Mutating a nanobody against a DUF2267 protein

Target, a DUF2267 domain-containing protein from unclassified Nitrospirota (possibly one domain of it): MKYDDFAQFVKERTRFRSDEDANRAISSVIELLGQRISSSQAVDIAAALPPEVRPYLMQRVQTPEAEPFALEKFLSAVGERTGVDRAAAGEQARAVLSVVGEWLPREELRDTLAQLPNEMRGFFEWMKKAA

Starting nanobody: QVQLVESGGGLVQAGGSLRLSCAASGYTDSIPYLGWYRQAPGKERELVAGIFISDGLIYYADSVKGRFTISRDNAKNTVYLQMNSLKPEDTAVYYCAAKGGFGPSVKYWGQGTQVTVSS

Computed backbone of the complex, before any changes:
Amino acid sequence: MKYDDFAQFVKERTRFRSDEDANRAISSVIELLGQRISSSQAVDIAAALPPEVRPYLMQRVQTPEAEPFALEKFLSAVGERTGVDRAAAGEQARAVLSVVGEWLPREELRDTLAQLPNEMRGFFEWMKKAA
Amino acid sequence: QVQLVESGGGLVQAGGSLRLSCAASGYTDSIPYLGWYRQAPGKERELVAGIFISDGLIYYADSVKGRFTISRDNAKNTVYLQMNSLKPEDTAVYYCAAKGGFGPSVKYWGQGTQVTVSS
Repeated sequence: MKYDDFAQFVKERTRFRSDEDANRAISSVIELLGQRISSSQAVDIAAALPPEVRPYLMQRVQTPEAEPFALEKFLSAVGERTGVDRAAAGEQARAVLSVVGEWLPREELRDTLAQLPNEMRGFFEWMKKAA
Repeated sequence: QVQLVESGGGLVQAGGSLRLSCAASGYTDSIPYLGWYRQAPGKERELVAGIFISDGLIYYADSVKGRFTISRDNAKNTVYLQMNSLKPEDTAVYYCAAKGGFGPSVKYWGQGTQVTVSS
């Protein structure tokens, strides 16, 4: 599976000023996702994703955090990395995560959702339901 | 049919070394991933180290970084785990796994090889 196709699907879901900005949003969201899932789940996801994004997913794999505002922290980090406000960070995260969800086999998506904090799980499921 | 055969386990004193091998056969397409997992008594199976075949990206669990090295021999379709500075906490059954080339999420497992590290 080619990165250019992945990136094109992301760009179809929200607007970016440039290809560079789209690439930055992809890498930022994927890296932050990796911080919220187990190493075993990250490997399964990374194997299905384009090779160009695998390092971002595997770079910072951690145990899940018990934070009351994990989604807020996630979106804040996206916005800081991509230079956009909270609303735009939400749109960028939604675009990337929905393409990830469509790229994954259903079983791996289910396993990924089980590892997320409830707040982030709801966000991810909301995007899947809209599809 | 994809088959994975582990070898190289055994009994070793703390501080010692072992080298595990995983011979993979039955592949008709490239396999994107091979990895080592372990399961200690009463615990869940955990990822120890993995390698993505197409790009050579390597992952290590924090508990083994600097002590374990994963490598492969493409000519023999074999993956190795060099385990140095072994600790009693490394005692487990070690499994090789491959993520398959057919269908979306097929993962194949070896039968496992016992590693016992005595204090």

The site is largely helical, taking in target residues from Ser39 to Val61 and from Glu102 to Glu108. Numbering is sequential along each chain, with no antibody scheme. All structures are modelled, and every effect comes from comparing predicted interfaces, not from measurement. Each mutant is made from the current lead, initially the starting nanobody, and compared with it. Residues belong to the binder unless marked as the target's.

1. What does Tyr33→Arg do in CDR1? Result: Predicted binding is greatly reduced. Tyr33 rests against target Val43, whereas the mutant has no reliable docked arrangement. A flexible, charged side chain is probably a poor substitute for a ring against this nonpolar residue.

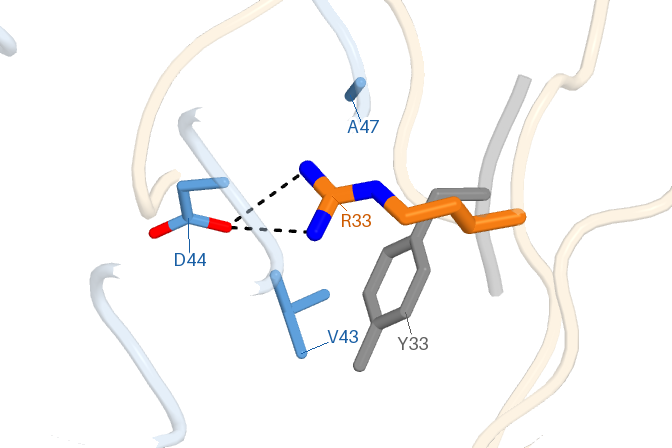
Tyr33→Arg near target Val43, Asp44 and Ala47, with the old side chain gray, the new one orange and target residues blue. Throughout, dashed lines are the polar contacts of just the one model drawn; the discussion ignores those that don't recur across predictions.

2. How does Phe52→Tyr/Leu57→Asp fare in CDR2? Result: The mutant is expected to be a much weaker binder. Phe52 lies against target Val43, Ala46, Ala47, Arg54 and Met58, and Leu57 against target Arg54, Pro55 and Met58. After the change, the complex cannot be modelled with confidence. Both mutations bring polar groups to a mostly hydrophobic patch, and either could be responsible.

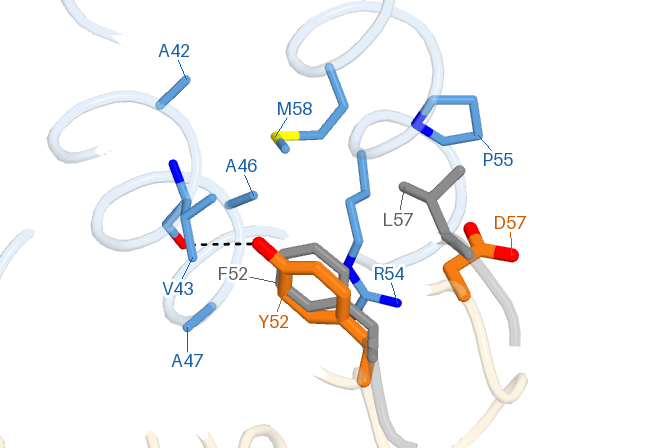
Phe52→Tyr/Leu57→Asp with target Val43, Ala46, Ala47, Arg54, Pro55 and Met58.

3. What follows from Phe52→Asp/Ser54→Asp? Result: Predicted binding is sharply reduced. The lead has the Phe52 packing and a hydrogen bond from Ser54 to target Arg54, but the mutant finds no dependable placement. Although acids can pair with arginine, that plausibly cannot repay the loss of a large nonpolar ring. The two effects are not separated here.

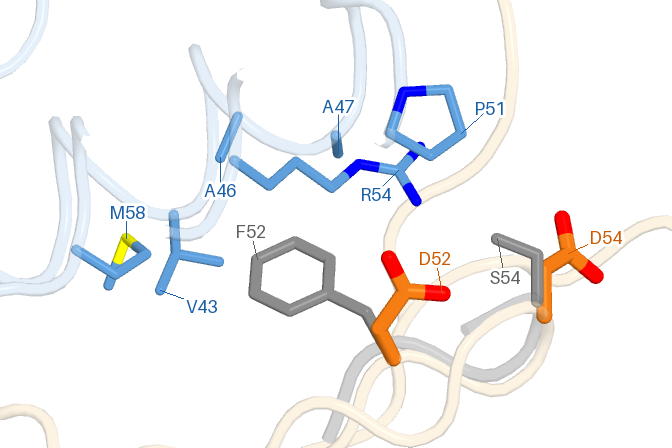
Phe52→Asp/Ser54→Asp, laid onto the earlier design's pose, with target Val43, Ala46, Ala47, Pro51, Arg54 and Met58.

4. What is the effect of Tyr59→Glu in CDR2? Result: A much weaker binder is expected. Tyr59 leans on target Ser39 and Met58, and with glutamate the docking becomes uncertain. These uncharged neighbours likely suit a broad ring better than a carboxylate, to which they offer no countercharge.

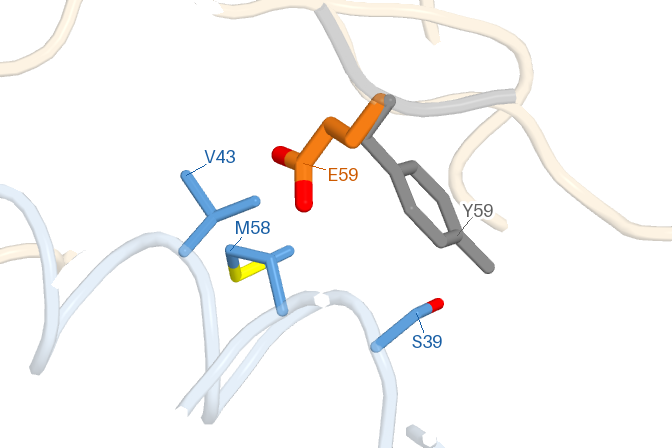
Tyr59→Glu, laid onto the earlier design's pose, with target Ser39, Val43 and Met58.

5. What happens with Phe52→Leu alone? Result: Predicted binding is greatly reduced. The ring's contacts, stretching from target Val43 to Met58, give way to no trustworthy interface. Leucine is also hydrophobic, which suggests that the size and flat shape of phenylalanine matter too.

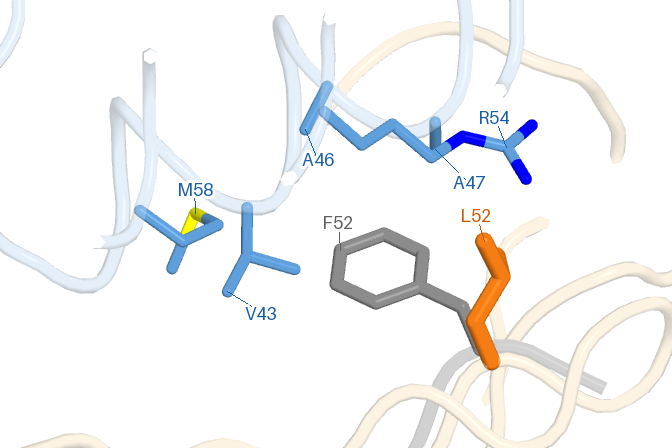
Phe52→Leu, laid onto the earlier design's pose, with target Val43, Ala46, Ala47, Arg54 and Met58.

6. How does Pro32→Val/Phe102→Gly, in CDR1 and CDR3, compare? Result: Predicted binding is improved, and this mutant becomes the current lead. Pro32 only grazes target Ala47, while Val32 sits against it, a natural pairing of small nonpolar groups. Position 102 makes no consistent contact before or after. The new packing may explain the gain, but glycine could also help by freeing the loop.

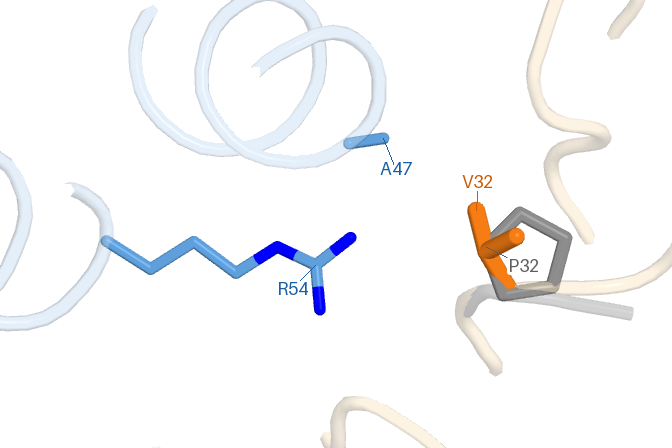
Pro32→Val with target Ala47 and Arg54.

7. What does Phe52→Val do to this lead? Result: The mutant is expected to bind far more weakly. Phe52 here covers target Val43, Ala46, Ala47 and Arg54, and the valine version cannot be placed reliably. Valine is shorter still than leucine and presumably cannot span the patch.

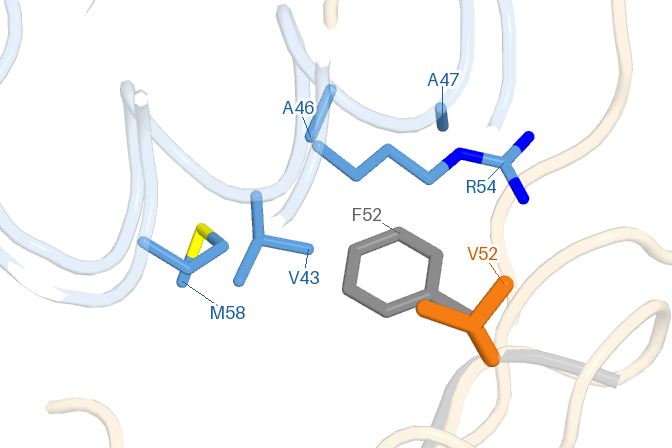
Phe52→Val, laid onto the earlier design's pose, with target Val43, Ala46, Ala47, Arg54 and Met58.

8. What comes of Gly103→Lys in CDR3? Result: A stronger binder is expected, and it takes over as the current lead. Gly103 merely brushes target Pro105. Lys103 lies along target Glu102 and Trp103 and forms a salt bridge with that glutamate, so both its hydrocarbon stem and its charge find partners. Framework Leu47 gains contact with target Ser40, Tyr59 a hydrogen bond to target Ser39, and Pro104 contact with target Pro105. Together these apparently outweigh Ser105 losing its hydrogen bond and packing with target Glu108.

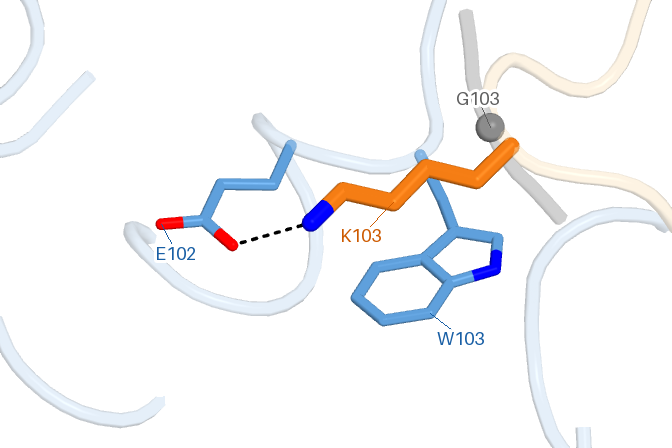
Gly103→Lys, with the old binder laid onto the new pose, beside target Glu102 and Trp103.

9. How does Ser54→Glu/Asp55→Glu fare in CDR2? Result: Predicted binding is improved, making this the current lead. Position 54 stays marginal: the serine skims target Pro51 and Arg54, the glutamate only the proline. Glu55 keeps the salt bridge that Asp55 makes with target Arg54 and also reaches target Pro51, which Asp55 does not pack against in the preceding lead. The extra length may let it serve both partners, though neither mutation is tested alone.

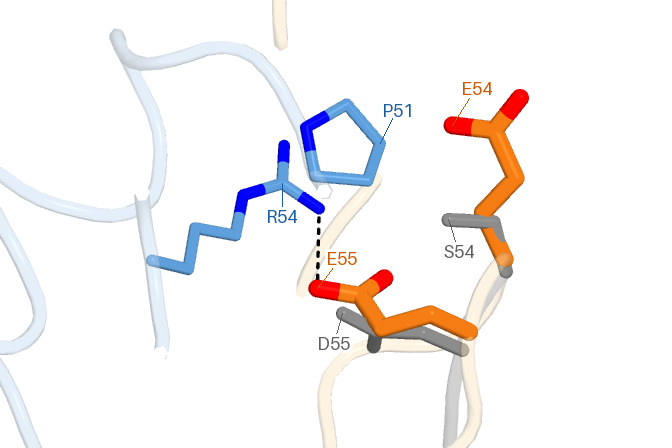
Ser54→Glu/Asp55→Glu with target Pro51 and Arg54.

10. What is the outcome of Leu57→Tyr/Tyr59→Asp? Result: Predicted binding is greatly reduced. Tyr57 keeps target Pro55 and Met58 but trades target Arg54 for Gln59. Asp59 still hydrogen-bonds to target Ser39 and touches target Met58, with its other packing moving from that serine to target Val43. The binder shifts, gaining some contacts, including a salt bridge from Lys99 to target Asp44. However, Val32, Leu47 and Glu55 lose their packing with target Ala47, Ser39 and Pro51, respectively. As in mutant 4, an acid at 59 may be a poor replacement for the ring, but the bulkier 57 could contribute.

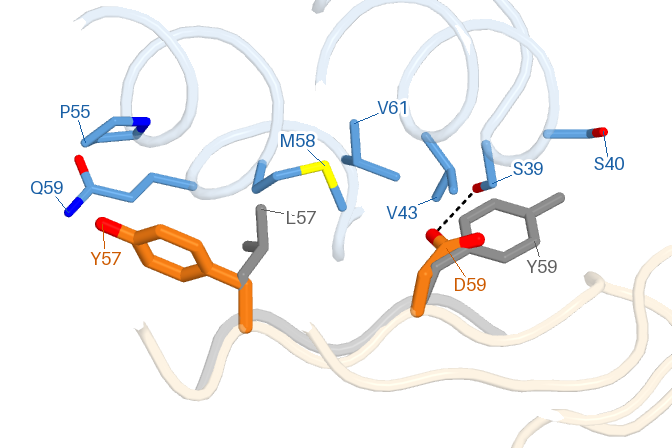
Leu57→Tyr/Tyr59→Asp, with the old binder laid onto the new pose, near target Ser39, Val43, Pro55, Met58 and Gln59.

11. What does Val32→Arg/Gly101→Asn do? Result: This is expected to be a weaker binder. Arg32 only skims target Ala47, where valine is well seated, and comes near the like-charged target Arg54. In CDR3, Asn101 lacks the faint contacts of Gly101 with target Met1, Ala47 and Trp103. Also lost are the Tyr59 hydrogen bond and the packing of Leu47 with target Ser40 and Lys103 with target Glu102. Either mutation might loosen the fit.

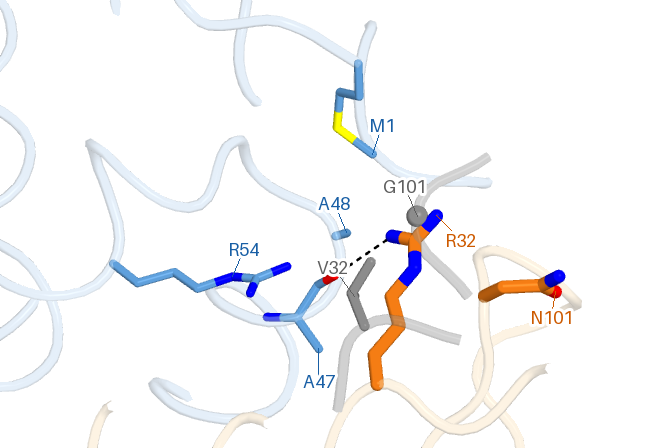
Val32→Arg/Gly101→Asn with target Met1, Ala47, Ala48 and Arg54.

12. How does Gly102→Arg/Lys107→Trp in CDR3 compare? Result: Predicted binding is reduced. Gly102 hardly meets target Trp103, whereas Arg102 lies against it and target Ala48 and hydrogen-bonds to the tryptophan's backbone. Trp107 contacts target Val43 and Asp44, but a hydrogen bond replaces the lysine's salt bridge to that aspartate. Despite small gains elsewhere, Leu47 leaves target Ser40 and Val43, and Phe52 leaves target Ala47. The added bulk may disturb the central packing, or the missing charge pair may be the cost.

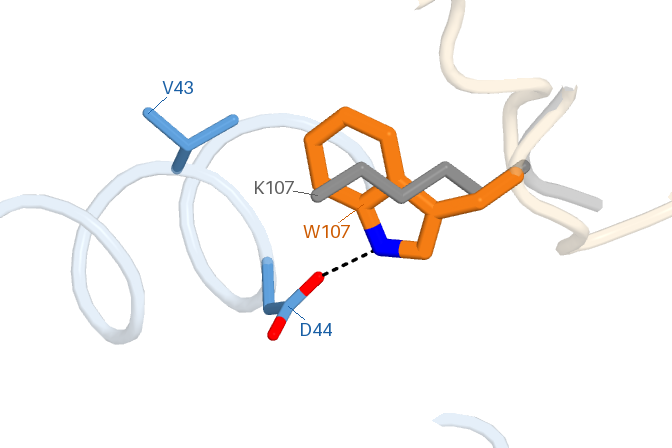
Lys107→Trp, with the old binder laid onto the new pose, beside target Val43 and Asp44.

13. What does Phe52→Leu do in the current lead? Result: A far weaker binder is expected. The ring's packing with target Val43, Ala46, Ala47 and Arg54 is again replaced by uncertain docking. The gains made since mutant 5 evidently do not compensate for it.

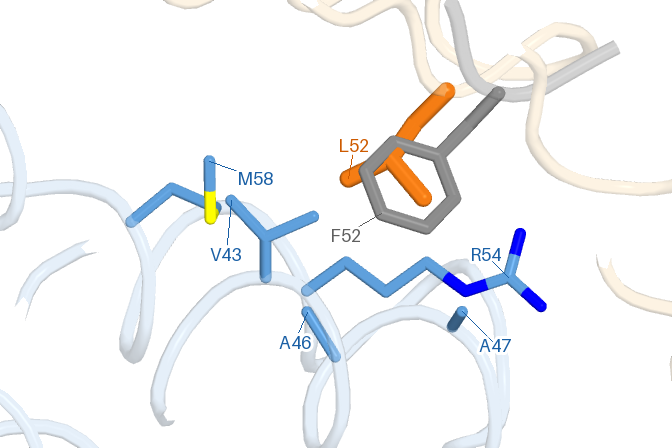
Phe52→Leu with target Val43, Ala46, Ala47, Arg54 and Met58.

14. What follows from Tyr33→Gln? Result: Predicted binding is sharply reduced. Unlike tyrosine, glutamine keeps no contact with target Val43 or any other target residue. The binder moves, and while Phe52, Tyr59 and Lys99 pick up contacts, Val32 comes off target Ala47 and Leu47 off target Ser39 and Ser40. Taken with mutant 1, this suggests that the ring helps seat the whole binder, beyond simply being uncharged.

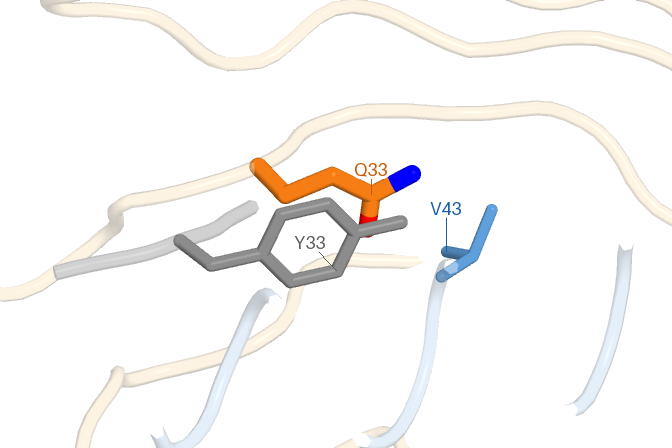
Tyr33→Gln beside target Val43.

15. How does Glu55→Val/Ser105→Gly fare? Result: The mutant is expected to be a much weaker binder. In the lead, Glu55 pairs with target Arg54 and touches target Pro51, while Ser105 in CDR3 rests on target Ala48 and shares a backbone hydrogen bond with target Trp103. No credible complex emerges for the mutant. Valine cannot form the salt bridge, and glycine may slacken the loop, but their shares of the loss are unknown.

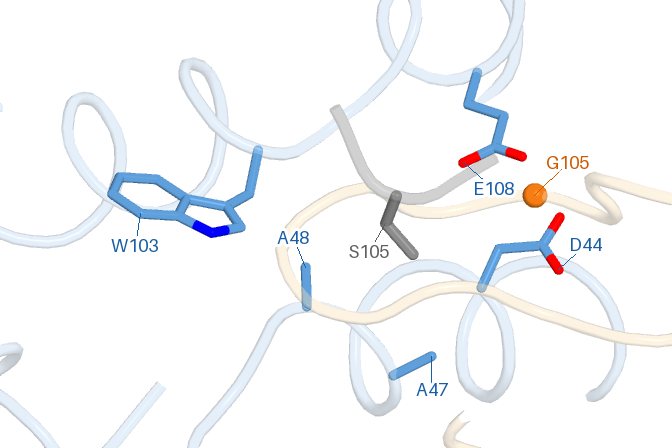
Ser105→Gly, laid onto the earlier design's pose, with target Asp44, Ala47, Ala48, Trp103 and Glu108.

16. What is the effect of Glu54→Leu/Lys107→Arg? Result: Predicted binding is reduced. Leu54 loses the glutamate's slight touch on target Pro51. Arg107 keeps the salt bridge to target Asp44 but not the lysine's packing against it. Phe52 gains target Met58, and Ser105 loses its backbone hydrogen bond. Charge alone may not suffice at 107, although removing the acid at 54 could matter as well.

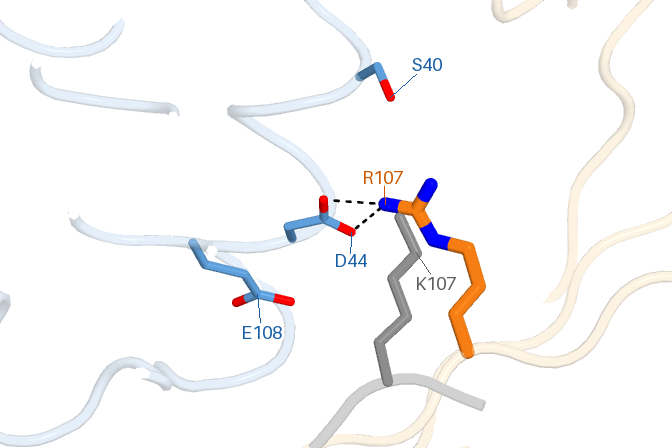
Lys107→Arg with target Ser40, Asp44 and Glu108.

17. What comes of Glu54→Asn/Lys99→Arg? Result: A much weaker binder is expected. Asn54 makes no lasting contact, where glutamate grazes target Pro51. In CDR3, Arg99 retains the lysine's contact with target Ala47 and salt bridge to target Glu108, but lets go of target Asp44. Phe52 gains target Met58, yet Lys103 loses its packing and salt bridge with target Glu102, and Ser105 its backbone hydrogen bond. The broader arginine tip may unsettle CDR3, though the change at 54 cannot be excluded.

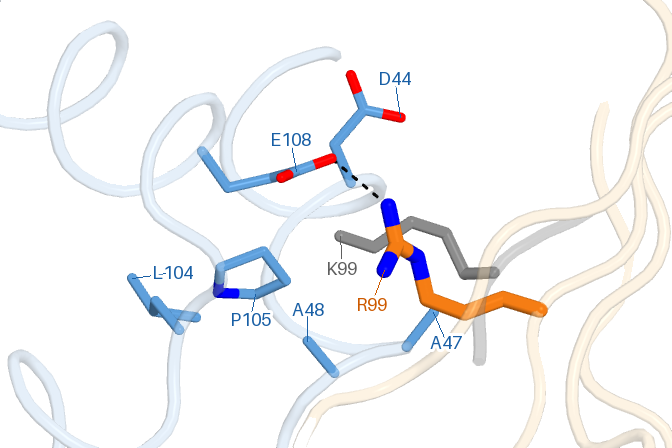
Lys99→Arg with target Asp44, Ala47, Ala48, Leu104, Pro105 and Glu108.

The best design overall is mutant 9, which carries Pro32→Val/Ser54→Glu/Asp55→Glu/Phe102→Gly/Gly103→Lys. Its interface is modelled with confidence, and its predicted binding is greatly improved over the start.

Final nanobody: QVQLVESGGGLVQAGGSLRLSCAASGYTDSIVYLGWYRQAPGKERELVAGIFIEEGLIYYADSVKGRFTISRDNAKNTVYLQMNSLKPEDTAVYYCAAKGGGKPSVKYWGQGTQVTVSS

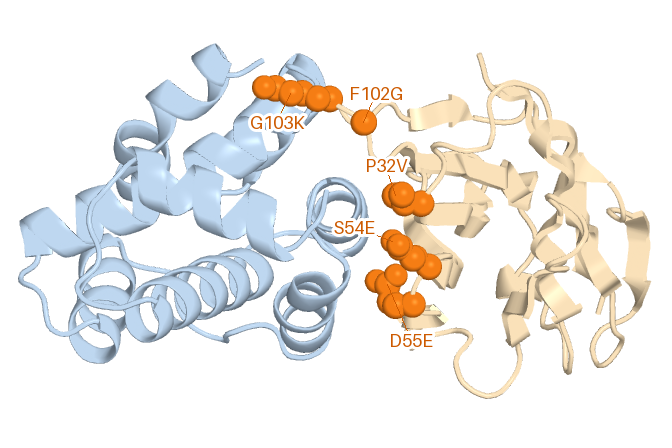
The whole final complex, with the target pale blue, the binder pale orange and side chains that differ from the start as orange spheres.

The predictions favor an aromatic core over the target's nonpolar helical face: Phe52 across target Val43, Ala46 and Ala47, Tyr33 on target Val43, and Tyr59 against target Ser39 and Met58. Single mutations support all three. Smaller nonpolar residues surround them, with Val32 on target Ala47, Leu47 near target Ser39 to Val43, and Leu57 on target Pro55 and Met58.

Around this core, the predictions favor complementary charges: Glu55 for target Arg54, and lysines at 99, 103 and 107 for target Glu108, Glu102 and Asp44, respectively. Ser105 adds a backbone hydrogen bond to target Trp103. Of these, only Lys103 is tested by itself.

The clearest things to avoid are smaller aliphatic residues at 52, arginine or glutamine at 33, and an acid at 59. More tentatively, the predictions disfavor losing the acids at 54 and 55, placing arginine at 32, and adding bulk in CDR3 at 99, 101, 102 or 107, even when charge is kept or new contacts appear.